Reading substitutions in a minibinder against a Helicobacter phosphoribosyltransferase

The target, a Helicobacter purine/pyrimidine phosphoribosyltransferase: MRCFVCMAWSVKLLCRRCYADLAPRLQAHRLEDTPIYSFYVYDEVEFLLKSKYHLVGSRLLPLLALRVCGLLKPFLSKPLYALPIDDHIKRGYAHTAIIARALCTKSPCKPVYHKLRATKDVAYAGQSLAFREQNPKGFVFTGDPSLPYFVVDDILTTGTTLRQALKTLKATGAQVAFGVVLAKV

The starting binder, 68 residues long: SRMRRMVRSMSPESRKILANAIEAAADSPNPDALVAKLRARLKASGAPPSDIDRYVRMLAYFMELDRQ

Co-folded model of the target and the binder:
Amino acid sequence: MRCFVCMAWSVKLLCRRCYADLAPRLQAHRLEDTPIYSFYVYDEVEFLLKSKYHLVGSRLLPLLALRVCGLLKPFLSKPLYALPIDDHIKRGYAHTAIIARALCTKSPCKPVYHKLRATKDVAYAGQSLAFREQNPKGFVFTGDPSLPYFVVDDILTTGTTLRQALKTLKATGAQVAFGVVLAKV
Amino acid sequence: SRMRRMVRSMSPESRKILANAIEAAADSPNPDALVAKLRARLKASGAPPSDIDRYVRMLAYFMELDRQ
Repeated sequence: MRCFVCMAWSVKLLCRRCYADLAPRLQAHRLEDTPIYSFYVYDEVEFLLKSKYHLVGSRLLPLLALRVCGLLKPFLSKPLYALPIDDHIKRGYAHTAIIARALCTKSPCKPVYHKLRATKDVAYAGQSLAFREQNPKGFVFTGDPSLPYFVVDDILTTGTTLRQALKTLKATGAQVAFGVVLAKV
Repeated sequence: SRMRRMVRSMSPESRKILANAIEAAADSPNPDALVAKLRARLKASGAPPSDIDRYVRMLAYFMELDRQ
């Protein structure tokens, strides 16, 4: 196969050199009362993150997450449950679940799947903030609210989706220590 | 050197043009037209010809793998 950055022949979708050259940068943000951590500068990895619209995203997104899972360790002194935000996607795979699994591969966290789900099929890409506020995704949480969580998404943009998900978790009494995204716009 | 900076060697404009093309390719009924449009947009933005060829190959590779 070929490396998605340099197009040279490679055993993996990112060759050793391009994988090392991703240059992660941990940054802290805040969404109301919840800290959100990002690992990449969005403009540098945007073209790789667009793989979520393709079947290959199921193989490429985990590489981005694995590259940075060590940066998560200081926040996991007590084991936490990784809670992917399960939004409706057209390629039939849950890209946030794949990211959460990869983040927990070498870290003291455990992913829990299909517990935080949007009930409305609404795409926010290219939509105004007003449209997003008028068309909430209708998140439901079906997990154990007594467990300590962190939420996982791919990208933080306006924060509308993540706010809606966090609001649902708070309403059910679930404890959310922080959120993580691969990149913030 | 330049291989160490390969991910960050693209101009911000070229990265955005490529990213938009990759997103559009997921549902494109006409991949040849999309490739031609990408090439034209990158040329208009002043990207070097060798970079344009590489970005076009990246886009084509996304579409090839979706068929498998």

The site on the target includes an N-terminal patch (R2, F4, V5, M7), D21, a helical stretch from D43 to R59, and the loop residue R91. All structures and effects on binding here come from computer prediction, and none is measured. Each step alters the parent, the best design so far. Substituted residues always belong to the binder, and the partners they touch belong to the target.

1. In R5Y/A19F/A26D, the backbone of R5 starts out hydrogen-bonded to target D21, A19 rests against E46, F47 and K50, and A26 touches Y53 and R91. Would you keep this variant or drop it? Result: Drop it; predicted binding suffers badly. No reliable bound arrangement emerges. Phenylalanine may crowd the space that alanine fills, but any of the three substitutions could be responsible.

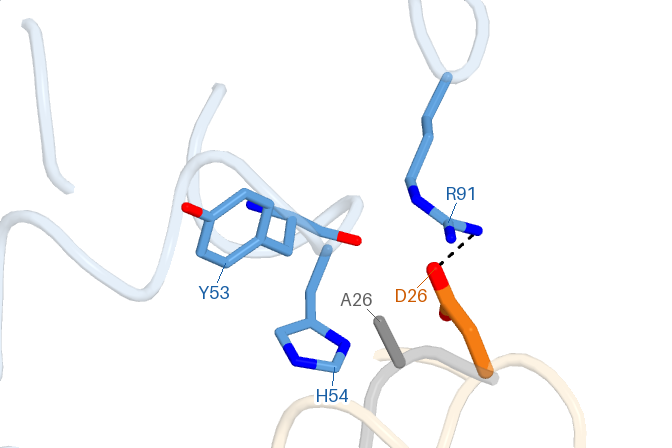
A26D near target Y53, H54 and R91, with the old side chain gray, the new one orange and target residues blue. Each close-up shows one of several predicted models, with close polar atoms joined by dashes; a bond that most other predictions lack is treated as absent in the text.

2. Y55F/L65Y changes Y55, which has no stable partner, and L65, which lies against target F4 and V56. Which way does predicted affinity move? Result: Upward, and this variant becomes the parent. Y65 keeps both contacts, adds L55 and hydrogen-bonds to R59. F55 stays out of contact, so the likelier contributor is Y65, whose ring and hydroxyl suit a nonpolar patch with a polar edge.

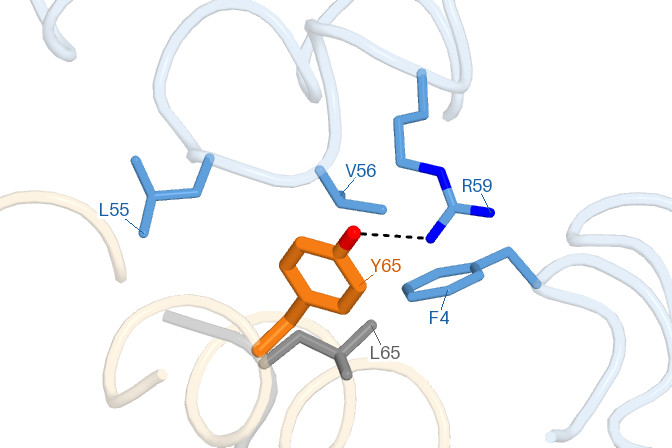
L65Y with target F4, L55, V56 and R59.

3. M6N/Y65K/D66L replaces the lightly engaged M6, the new Y65, and D66, which hydrogen-bonds to target H54 and the L55 backbone and forms a salt bridge with R91. Does this raise predicted binding? Result: It doesn't; it lowers it sharply. K65 loses L55 and R59, while L66 merely touches H54. Losing these polar links probably matters, and lysine also brings positive charge near target R59.

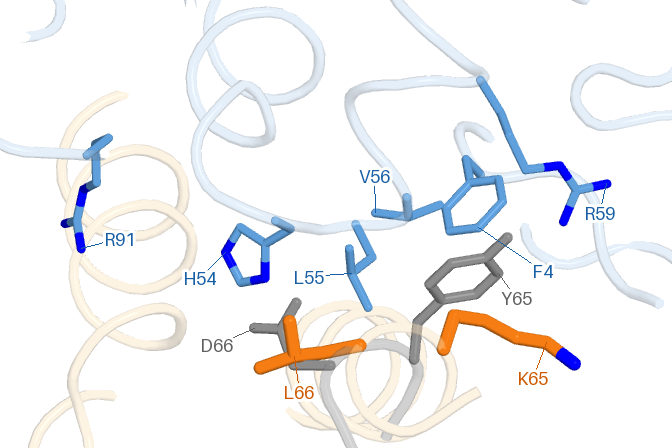
Y65K and D66L with target F4, H54, L55, V56, R59 and R91.

4. Before E23I/A25R, E23 makes a salt bridge with target K50 and a hydrogen bond to Y53, while A25 grazes H54. How does binding change? Result: It erodes severely in the model. I23 touches both partners but can form neither bond, and R25 gains nothing. Binder K16 also loses its salt bridge to target E46. Nonpolar contact seems a poor replacement for the carboxylate.

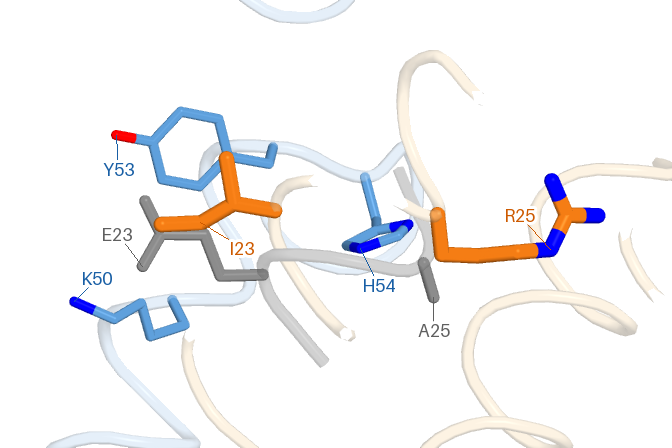
E23I and A25R with target K50, Y53 and H54.

5. Y65Q/D66A alters the tyrosine spanning target F4, L55, V56 and R59, and the aspartate linking H54, L55 and R91. Keep or drop? Result: Drop it; computed binding falls steeply. Q65 retains only F4, and A66 only a touch on H54. As in step 3, the pair appears important, though their shares cannot be separated.

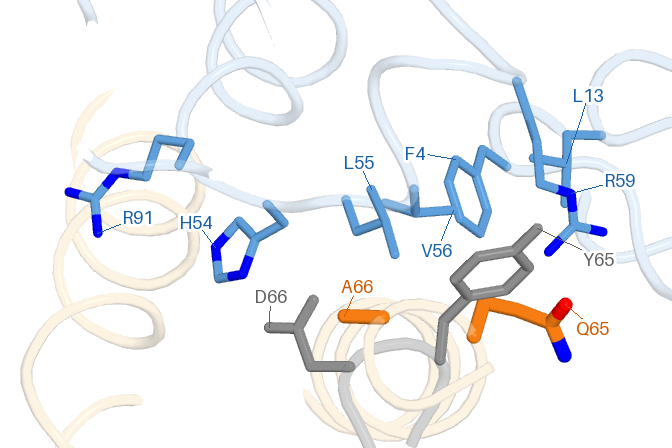
Y65Q and D66A with target F4, H54, L55, V56, R59 and R91.

6. In I22L/F62H, I22 starts against target F47 and K50, its backbone bonded to H54, and F62 sits among F4, S51, H54, V56 and L60. Where does affinity go? Result: Far downward, by prediction, with no dependable docked structure. Histidine may be too polar for this pocket, or leucine's different branching may fit poorly.

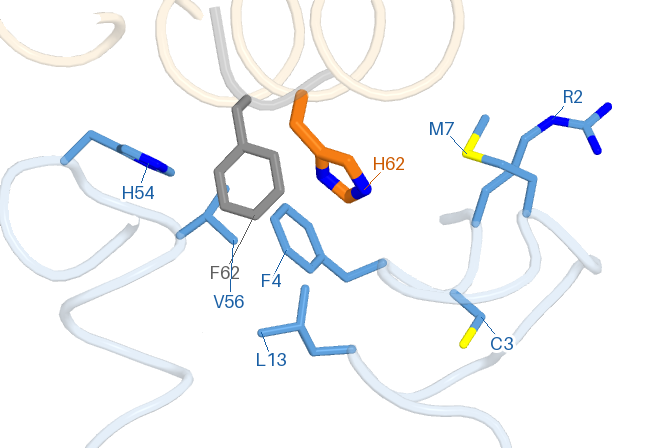
F62H near target F4, H54 and V56.

7. M3F/M58L replaces M3, which only brushes target E44, and M58, which contacts V5, M7 and F47. Is binding expected to rise? Result: It is, and this is the new parent. F3 reaches V5, D21, L22 and E44, while L58 trades V5 for F4. The ring plausibly fills unused surface, although the less flexible leucine may also help.

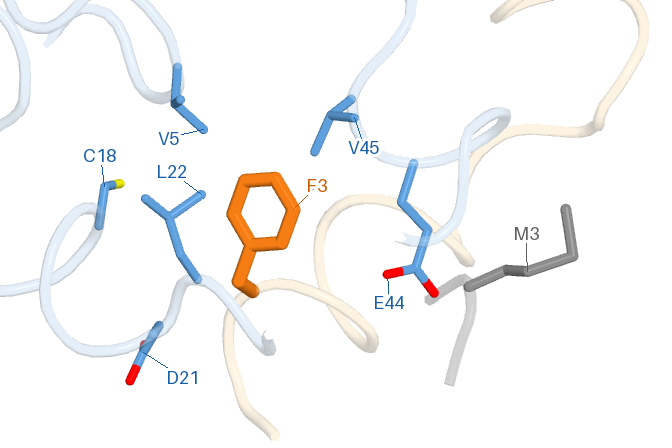
M3F with target V5, D21, L22 and E44, the old binder laid onto the new pose.

8. L58F/F62A changes L58, lying on target F4, M7 and F47, and F62, in its pocket between F4 and H54. What happens to predicted binding? Result: It weakens. F58 exchanges M7 for V5, A62 reaches only H54, and binder Y65 slips off target F4. A ring at 58 apparently cannot compensate for emptying the pocket.

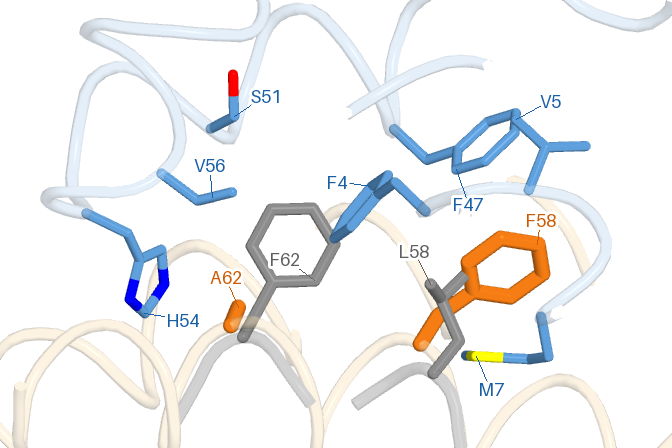
F62A and L58F with target F4, V5, M7, F47, S51, H54 and V56.

9. A19S/A26Q/Y65D alters A19 (against target E46, F47 and K50), A26 (by Y53 and R91) and Y65 (on F4, L55, V56 and R59). Would you keep it? Result: No; modelled binding suffers greatly. S19 hydrogen-bonds to the F47 backbone, Q26 preserves alanine's contacts, and D65 loses L55 but forms a salt bridge with R59. That charge pair may not repay the loss of the ring. Binder R8 also loses its salt bridge to target E44.

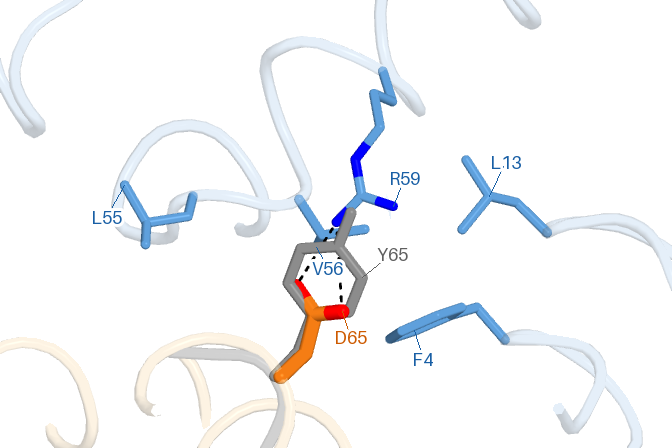
Y65D with target F4, L55, V56 and R59.

10. Before R2I/F3L/A19S, binder R2 lies near the similarly charged target R17, F3 covers V5, D21, L22 and E44, and A19 touches E46, F47 and K50. Which direction does predicted affinity take? Result: Downward. I2 removes the charge repulsion and S19 hydrogen-bonds to E46, but L3 touches only V5 and F47. Binder L18 leaves target F47, and the R8 salt bridge breaks. These losses may outweigh the gains.

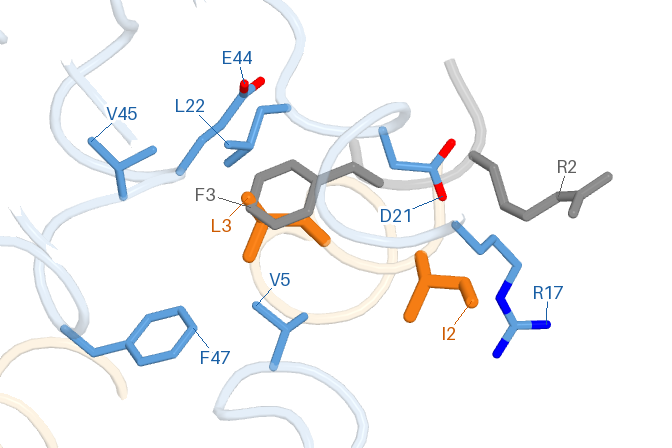
F3L and R2I with target V5, R17, D21, L22, E44 and F47.

11. M6F/I22Y replaces M6, barely in reach of target C6, and I22, seated on F47 and K50. Does this raise binding? Result: It doesn't; the prediction is far lower. Both rings touch F47, but Y22 loses K50, and binder A19, E23 and D66 each lose a contact. The added bulk may unsettle the neighbouring interface.

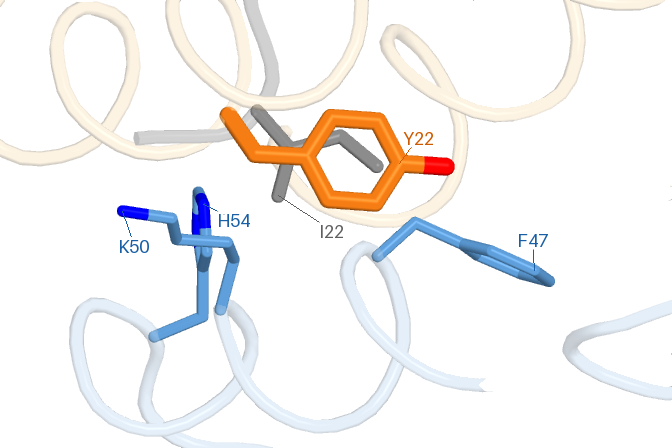
I22Y with target F47, K50 and H54.

12. R4K/A25N changes two marginal residues: R4 skims target A23 and E44, and A25 skims H54. How does computed binding respond? Result: It erodes. K4 has no lasting partner, and N25 still only skims H54. Farther away, binder Y65 loses its bond to target R59 while binder D27 gains a salt bridge with R91. The local contacts do not explain the decline.

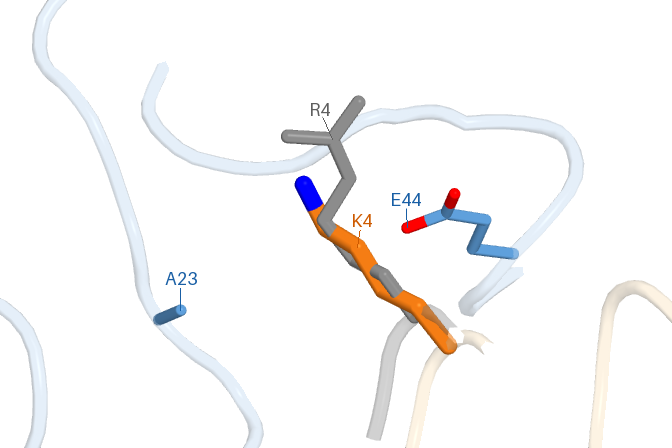
R4K near target A23 and E44.

13. R8Q/K16M/D66L replaces three charged residues, paired respectively with target E44, E46 and R91. Keep it or drop it? Result: Drop it; predicted binding suffers heavily, and the binder finds no trustworthy placement. Removing three salt bridges together is a plausible cause, though none is tested alone.

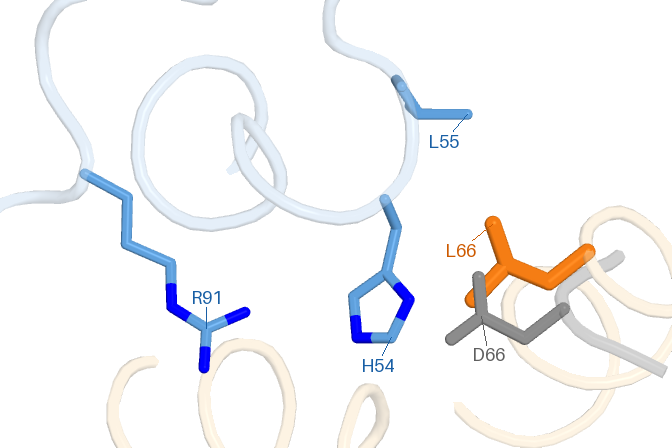
D66L near target H54, L55 and R91.

14. A19S/D27G/R54Y changes A19, against target E46, F47 and K50, along with D27 and R54, neither of which has a steady partner in the parent. Which way does affinity move? Result: Upward in the model, making this the parent. S19 hydrogen-bonds to K50, G27 grazes R91, and Y54 lies on M7 and bonds to the V5 backbone. Binder R4, V7 and R8 gain contacts, while F3 and K16 lose some. Since A19S also appears in two weaker variants, Y54 is an appealing explanation, but an unproven one.

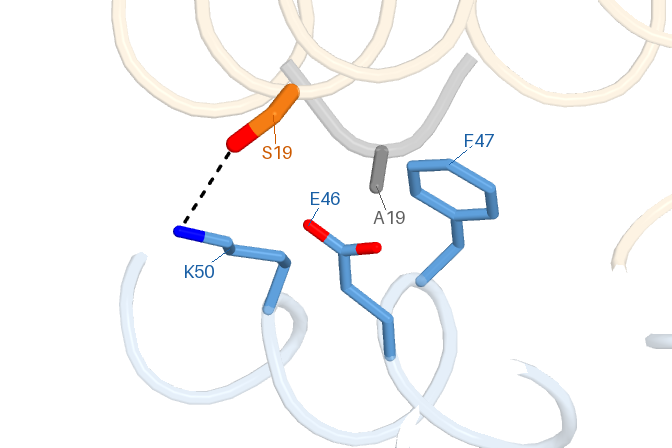
A19S with target E46, F47 and K50.

15. Before R15D/E64K, R15 forms salt bridges with target D43 and E46, and E64 forms one with target R2. Does predicted binding rise? Result: It doesn't; it plunges. D15 barely reaches F47, and K64 has no stable partner. Each reversal puts a charge near others of the same sign, probably turning attraction into repulsion.

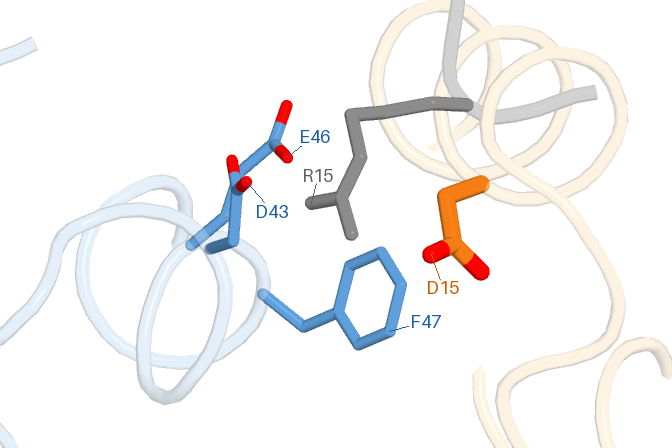
R15D with target D43, E46 and F47.

16. S1H/I22W/Y61Q replaces S1, hydrogen-bonded to target D21, I22, on F47 and K50, and Y61, which covers R2, F4 and M7 and bonds to the R2 backbone. What is the expected effect? Result: Binding weakens. H1 loses its bond, W22 keeps isoleucine's contacts, and Q61 keeps its bond but loses M7. Binder V7 and R8 also lose interactions with target E44. Reduced coverage at 61 may be one of several costs.

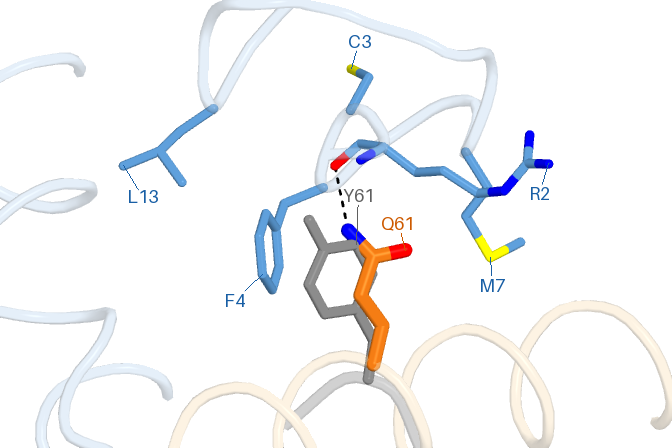
Y61Q with target R2, F4 and M7.

17. R4F/R15I/F62M alters R4, now salt-bridged to target D21, R15, paired with D43 and E46, and F62, among F4, S51, H54 and V56. Would you keep this variant? Result: Drop it; predicted binding declines. The new F4 touches target D21, L22 and E44, I15 touches F47, and M62 loses S51 and V56. The new nonpolar contacts seem insufficient to offset lost salt bridges and a less filled pocket.

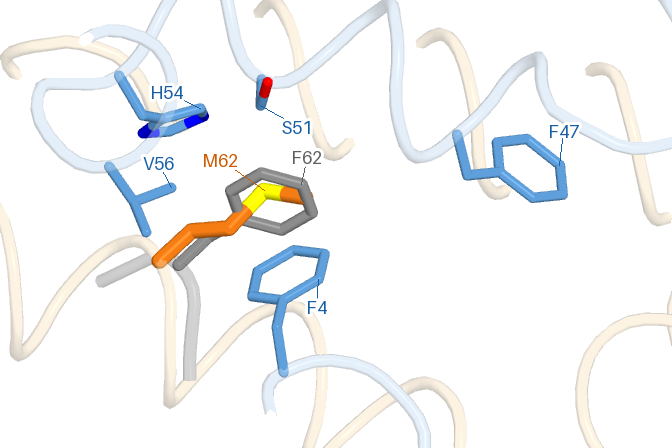
F62M with target F4, S51, H54 and V56.

The best design comes from step 14 and carries M3F/A19S/D27G/R54Y/Y55F/M58L/L65Y. Its interface is modelled with confidence, and it is predicted to bind far better than the start.

Its sequence: SRFRRMVRSMSPESRKILSNAIEAAAGSPNPDALVAKLRARLKASGAPPSDIDYFVRLLAYFMEYDRQ

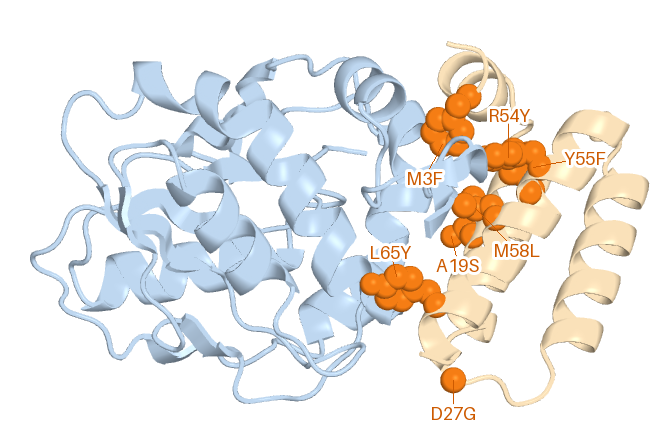
The final complex, with the target pale blue, the binder pale orange and side chains that differ from the start as orange spheres.

What does this target want? Because the substitutions come in groups, each preference is an inference. The predictions favor a nonpolar core: binder L58, Y61 and F62 around target F4, F3 on target V5, and V7, M10, L18 and I22 on target F47. They favor tyrosines at binder 54, 61 and 65, where a ring covers surface and a hydrogen bond is also within reach, and a small residue at 19.

Around that core, they favor complementary charges: binder R4, R8 and R15 facing target D21, E44 and D43/E46, and binder E23, E64 and D66 facing target K50, R2 and R91. They argue against neutralizing or reversing these charges, exchanging the rings at 61, 62 and 65 for smaller or more polar side chains, and adding aromatic bulk at 19 or 22.